# Recognizing a mixed surface on an SMI1/KNR4 protein

The SMI1/KNR4 family protein from Delftia presents a site where aromatic rings, acidic side chains and exposed backbone lie close together. A binder must cover the nonpolar parts while compensating the polar groups for the water they lose.

Target sequence: MNVLDLLGKYKNIRDAEIPKLGPHRIEKSIPYSGGIMTFEPGFSRPISPMLKKRFEFCSTWDNAYLSQKWLSIDEINNWENDEKINEWVNLRKENSYDGDPLEDYPMRNLAIFAINPYEPEEIYLVWDEGRLEPRVWHYFGAEFYRFNSFRRFLLYINGMMDDADTVREVI

Starting minibinder, 77 residues: MIKLTPEELEEIRKKYEFAVSNNPRIRQLSKEYLKTKGIDAEVLFIIVAGENRVVFFRDENGEIFMTRIPIKELLSV

Predicted starting complex, target first:
Amino acid sequence: MNVLDLLGKYKNIRDAEIPKLGPHRIEKSIPYSGGIMTFEPGFSRPISPMLKKRFEFCSTWDNAYLSQKWLSIDEINNWENDEKINEWVNLRKENSYDGDPLEDYPMRNLAIFAINPYEPEEIYLVWDEGRLEPRVWHYFGAEFYRFNSFRRFLLYINGMMDDADTVREVI
Amino acid sequence: MIKLTPEELEEIRKKYEFAVSNNPRIRQLSKEYLKTKGIDAEVLFIIVAGENRVVFFRDENGEIFMTRIPIKELLSV
């Protein structure tokens, strides 16, 4: 299954979970031709083939899972001026510890993908040197999960992959 | 379920403040879950730990506990 198939599959799963998780909202895709703004102001990464499919599927996805919000490309690219997103990024950096992925990567290799207004949760895009497709790191409270690609992240949330690549210790 | 002293509770809260849930839906589900276990609990705070929620609560006797609950179980209450 390609990225669009996996996004459509997850939408169907999420629709079936409305009784338990409440409604979700998927905003219509907005055409875009630029890159993805990183945490280094003024530095963007090219939109990879997988991310292109993600933003062709929809712009914003509100309540994608327990209040998790997948950001539109406009929201990602305006993160510096969004008080809430900026606050999330800075708070994570201040609470980093040795081995924290954010500590080990230059700001130009990191971007925000998703936030949660009610949970201590963020999803980051992480570019390794020389790679067009970013990895996906899901900070999920006191744990985080690493996925080697956006497609692998989509497989996991669809229940088609049993384990994340890495889990941090919990209390 | 693990019983905690007030001192242990405060240490954990301080250490994991960054991971505390503010989701009112999860708080309500946690309270309902504990009730299905025969516990009429005051939920103190909840730590997000990936696919689990670590719920800190006070029981009817005023004793403090923590328990780890998979999110799928909370959603099935």

All structures and binding outcomes here are computed, and none has been checked by experiment. Each trial makes two swaps in the baseline, the best design so far.

## The binder loop along the target's Tyr118 and Gly141

Trial 1 makes A19S and N23M, and predicted affinity falls sharply. In the baseline, binder Ala19 rests against target Gly141 and Ala142, while binder Asn23 hydrogen-bonds to target Glu119 and the Tyr118 backbone. The variant cannot be placed reliably on the target, so its contacts offer no explanation.

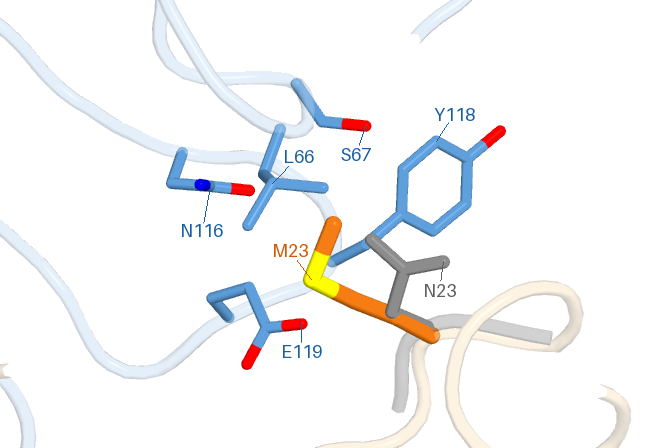
N23M, overlaid on the earlier pose near target Tyr118 and Glu119, with the old side chain gray, the new one orange and target residues blue. The close-ups each come from a single predicted structure, whose polar contacts are dashed; some don't hold up in repeat predictions, and the text doesn't count them.

Trial 2, A19M with L75H, is predicted to be strongly deleterious. Again, no dependable binding mode emerges. Methionine may crowd target Gly141 and Ala142, and histidine in the binder's third helix may suit target Leu21 less well than leucine does, but neither effect is isolated.

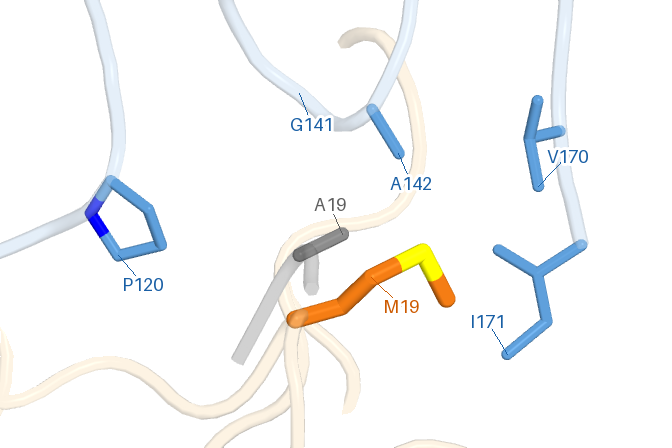
A19M beside target Pro120, Gly141 and Ala142.

## The surface around the target's Phe140

In trial 3, N22D and E51W, predicted affinity rises. Binder loop residue Glu51 hydrogen-bonds to target Tyr156 and, through its backbone, Tyr145. Tryptophan keeps a bond to Tyr156 while nestling among target Tyr65, Phe140, Tyr145 and Tyr156. Binder Asp22 only grazes target Tyr118, losing a backbone bond, so aromatic burial is the likelier source of the gain. Both swaps enter the baseline.

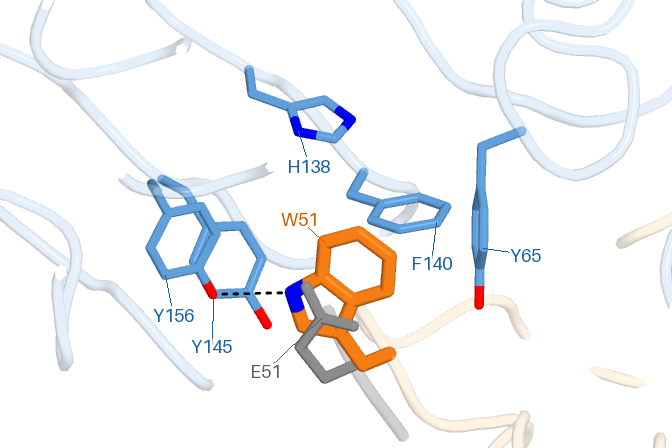
E51W among target Tyr65, Phe140, Tyr145 and Tyr156.

Trial 4 pairs V48Q with R68Y and is predicted to be neutral. On the binder's first strand, Gln48 adds hydrogen bonds to target Glu119 and the Gly141 backbone but gives up valine's contact with Pro120. On the third strand, Tyr68 forfeits arginine's salt bridge to target Glu143 and its bond to the Ile171 backbone. Gains and losses may cancel, and the baseline stands.

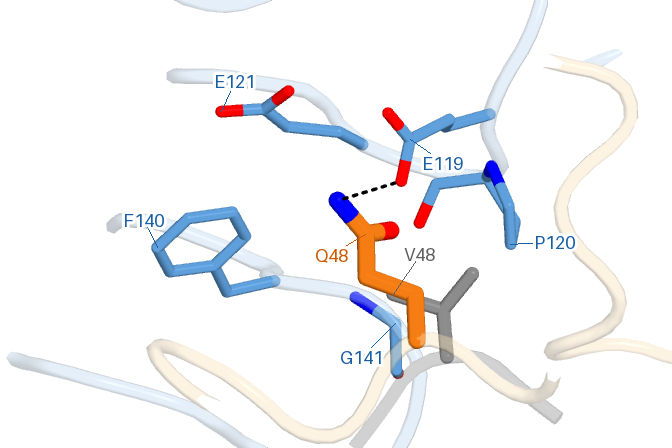
V48Q near target Glu119, Pro120, Phe140 and Gly141.

With W51L and I71F in trial 5, the modelled interface deteriorates markedly. Binder Leu51 still meets target Phe140 and Tyr145 but loses Tyr65 and Tyr156, hydrogen bond included. In the binder's third helix, Phe71 touches target Leu66 as isoleucine does. This suggests that hydrophobicity alone cannot replace the indole's breadth and hydrogen-bond donor, though Phe71 may share the cost.

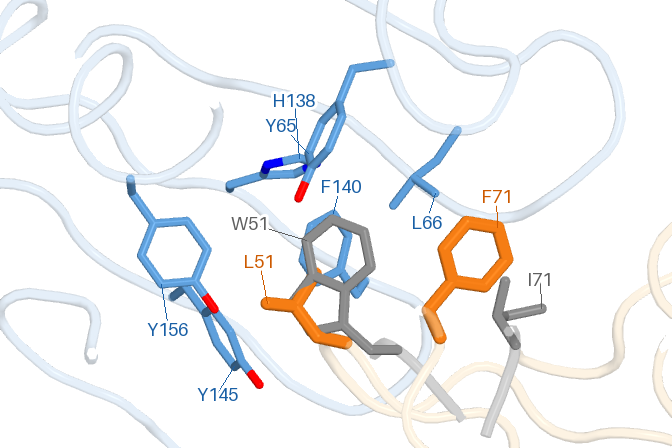
W51L and I71F with target Tyr65, Leu66, Phe140, Tyr145 and Tyr156.

## The target's Glu119 loop and Leu91 helix

Trial 6 introduces I12V and N23S, and predicted affinity increases. In the current baseline, binder Asn23 hydrogen-bonds to target Glu119. Serine stays against Glu119 without that bond and pairs its backbone with that of target Tyr118. In the binder's first helix, Val12 loses only a glancing contact with target Ile171. A smaller residue at position 23 may let the backbones align. Both swaps are carried forward.

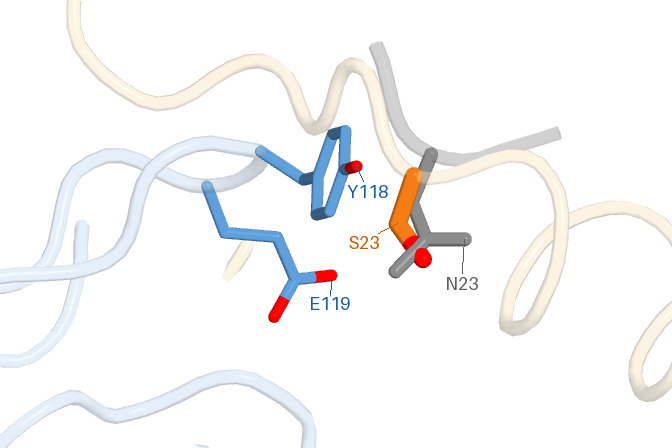
N23S beside target Tyr118 and Glu119.

After F18Y and D22R in trial 7, predicted affinity is lower. In the binder loop, Tyr18 adds target Leu91 to phenylalanine's contacts with Asn95 and Ala142. Binder Arg22 keeps the backbone bond to target Tyr118 that Asp22 has regained, reaches Trp88 and forms a salt bridge with Glu87, but it also approaches the positive Lys84. Meanwhile binder Ser21, Ser23 and Arg53 lose contacts with target Glu119, which may outweigh the additions.

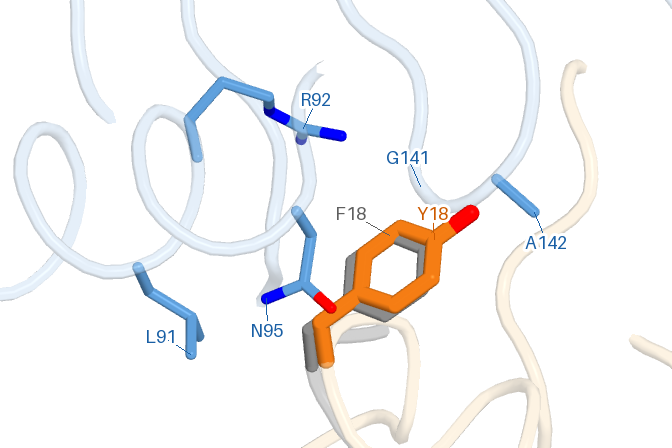
F18Y near target Leu91, Asn95 and Ala142.

Trial 8 combines R53Q and I71W, and predicted affinity decreases steeply. On the binder's second strand, neutral Gln53 loses arginine's salt bridge to target Glu119. Binder Trp71 touches only target Leu66, whereas isoleucine now also reaches Tyr65. The binder loop's backbone bonds to target Tyr118 vanish too. Lost charge pairing and excess bulk are both plausible causes.

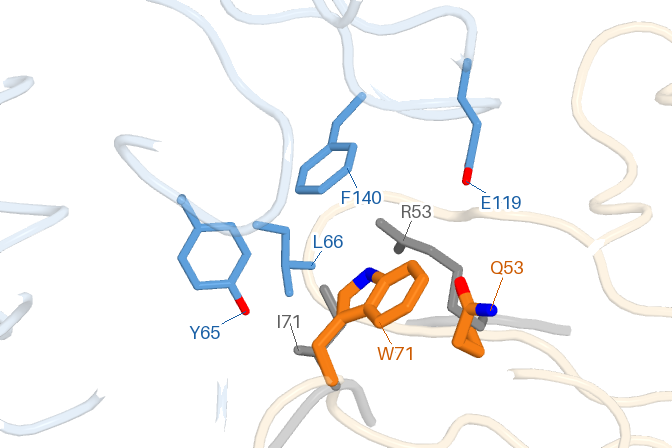
R53Q and I71W with target Tyr65, Leu66, Glu119 and Phe140.

F18S and V48Y, in trial 9, are predicted to be highly deleterious. Binder Ser18 touches target Leu91 but loses the ring's contacts with Asn95 and Ala142. Binder Tyr48 keeps valine's partners and adds a hydrogen bond to target Glu121, yet binder Asp22 and Ser23 no longer pair with the Tyr118 backbone. The local gain apparently cannot offset a loosened loop.

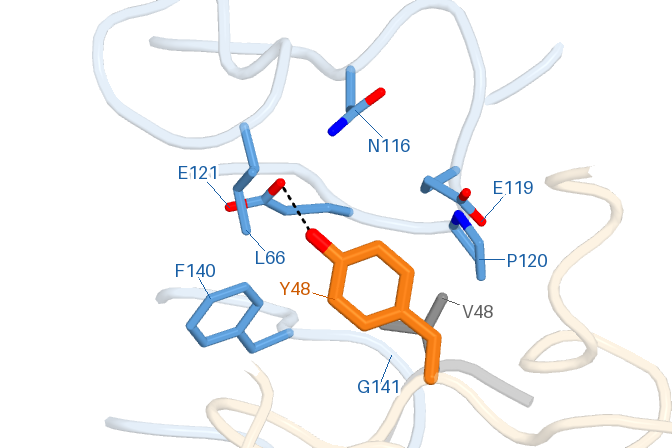
V48Y among target Glu119, Pro120, Glu121 and Phe140.

## The patch at the target's Leu66

Trial 10 brings R13Y and R25F, and the modelled interface improves. In the binder's second helix, Arg25 hydrogen-bonds to the backbone of target Lys20, whereas phenylalanine lies against target Leu66. Binder Leu75 loses a contact with Lys20. Binder position 13 has no persistent partner before or after, so covering the nonpolar leucine is the more evident explanation, although an indirect effect of Tyr13 remains possible. Both swaps join the baseline.

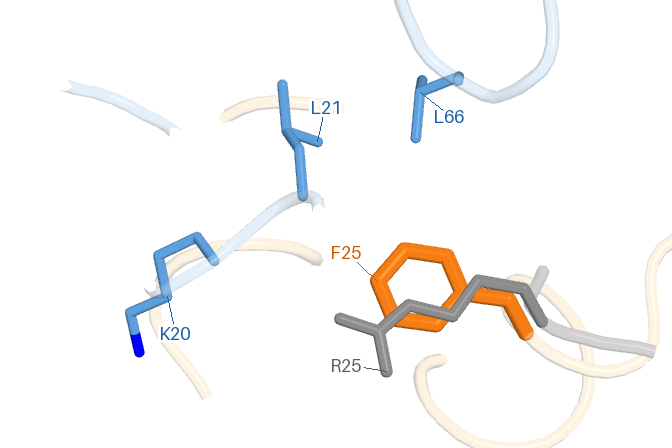
R25F near target Lys20, Leu21 and Leu66.

In trial 11, F18Q and I71E, predicted affinity is much lower. Binder Gln18 exchanges the ring's contacts, now with target Leu91 and Ala142, for a hydrogen bond to Asn95. Binder Glu71 stays against target Tyr65 and Leu66 and bonds to the tyrosine, but a carboxylate there probably pays heavily for shedding water. Packing around target Glu119 also thins.

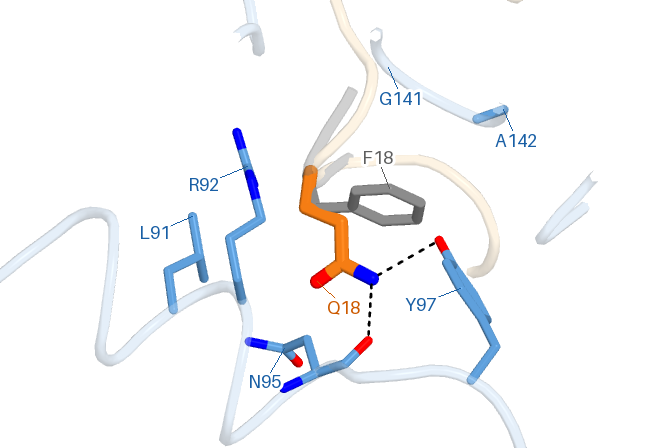
F18Q beside target Leu91, Asn95 and Ala142.

## The target's Ala142 and its surroundings

Trial 12 tests F18Y with S23N, and predicted affinity falls substantially. Binder Tyr18 retains target Leu91 and Ala142 and adds Asn95. Binder Asn23 touches target Tyr118 but loses serine's backbone bond to it and its contact with Glu119, while binder Val48 leaves target Pro120. The result agrees with trial 6 in favoring serine, though the tyrosine hydroxyl may carry its own cost.

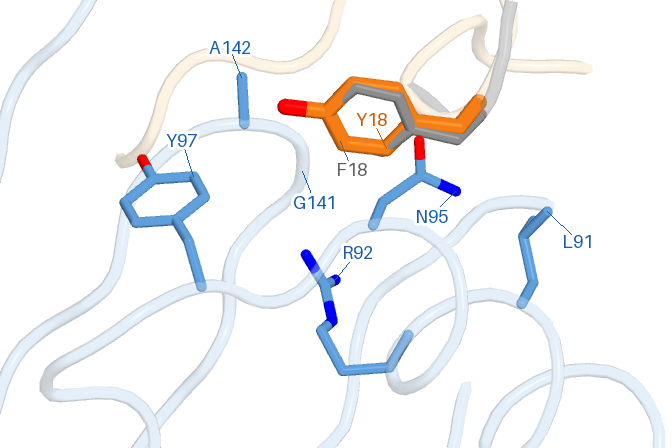
F18Y with target Leu91, Asn95, Tyr97 and Ala142.

V48A and A49N, neighboring strand swaps in trial 13, are predicted to be deleterious. Binder Ala48 keeps only target Pro120, losing Glu119, Phe140, Gly141 and the backbone bond to Ala142. Where binder Ala49 simply touches target Glu143, asparagine hydrogen-bonds to it and to the backbones of Glu169 and Ile171. Binder Tyr16 and Ala19 also part from target Ala142, suggesting that the new bonds do not repay the lost fit.

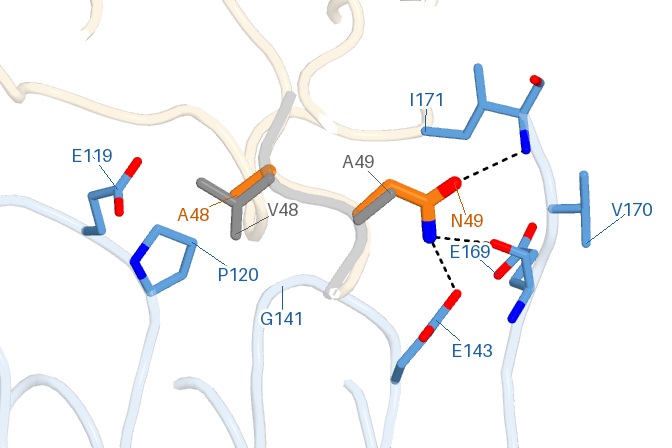
V48A and A49N near target Pro120, Glu143, Glu169 and Ile171.

Trial 14 makes A19R and S21P, and predicted affinity decreases greatly. The variant's placement is too uncertain to interpret. Arginine may be too large for alanine's seat on target Gly141 and Ala142, and proline lacks the donors with which binder Ser21 can hydrogen-bond to target Glu119.

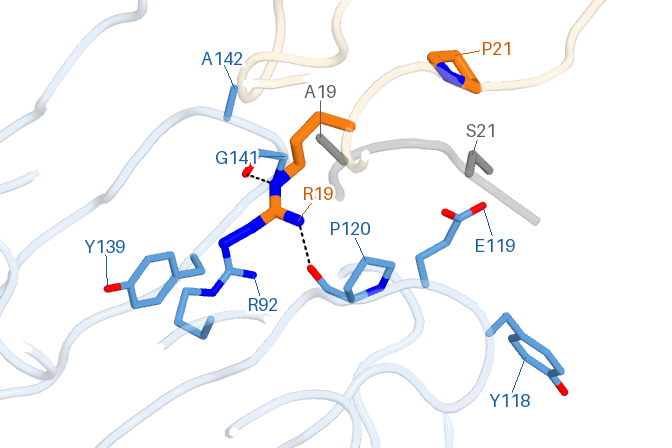
A19R and S21P beside target Tyr118, Glu119, Gly141 and Ala142.

With F18L and R53W in trial 15, the modelled interface deteriorates severely. Binder Leu18 keeps target Leu91 but trades Ala142 for Asn95. Binder Trp53 spreads over target Leu66, Glu119 and Phe140 at the expense of the salt bridge, and binder Ser23 loses its hold on Tyr118 and Glu119. Covering an acid while removing its countercharge is a likely liability.

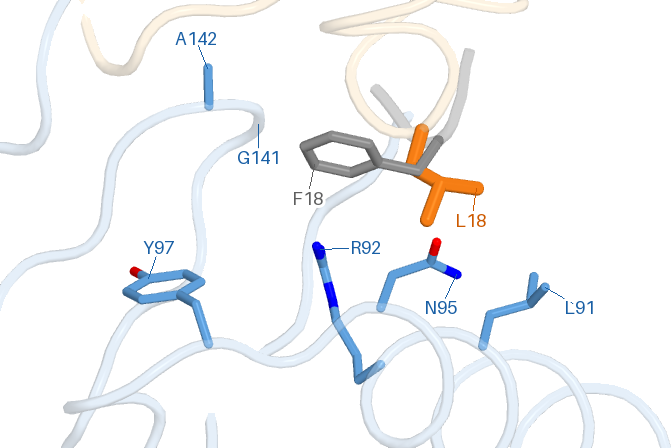
F18L near target Leu91, Asn95 and Ala142.

## The interface as a whole

The best design is the baseline from trial 10, carrying I12V, R13Y, N22D, N23S, R25F and E51W. Its predicted affinity is far higher than that of the start, and its interface is modelled with confidence.

Final sequence: MIKLTPEELEEVYKKYEFAVSDSPFIRQLSKEYLKTKGIDAEVLFIIVAGWNRVVFFRDENGEIFMTRIPIKELLSV

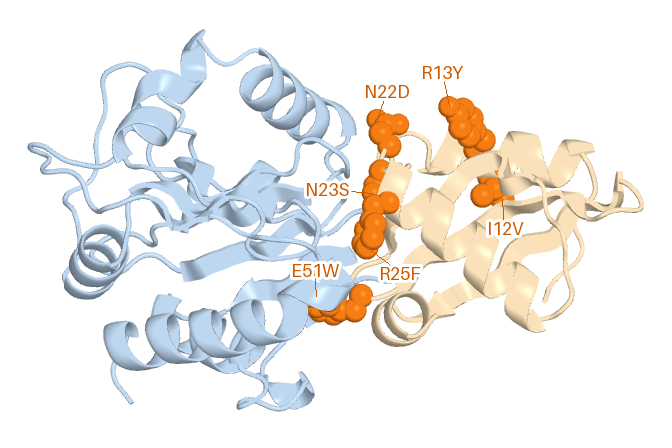
The final complex, with the target pale blue, the binder pale orange and side chains that differ from the start as orange spheres.

Because swaps come in pairs, the preferences of single positions remain inferences. The predictions favor tryptophan at binder position 51, filling the target's aromatic cluster and bonding to Tyr156. They also favor nonpolar cover elsewhere: binder Phe25 and Ile71 on target Leu66, binder Phe18 between target Leu91 and Ala142, and binder Val48 across target Pro120, Phe140 and Gly141. Target Glu119 appears best served by binder Arg53 for charge and small polar Ser21 and Ser23 for fit, with backbone pairing preserved at target Tyr118, Phe140 and Ala142.

The predictions disfavor designs that replace binder Ala19 or Phe18, remove the positive charge at 53, shrink 48 or 51, or put an acid or an aromatic ring at 71. They give little reason to add hydrogen bonds at the expense of existing packing and backbone pairing.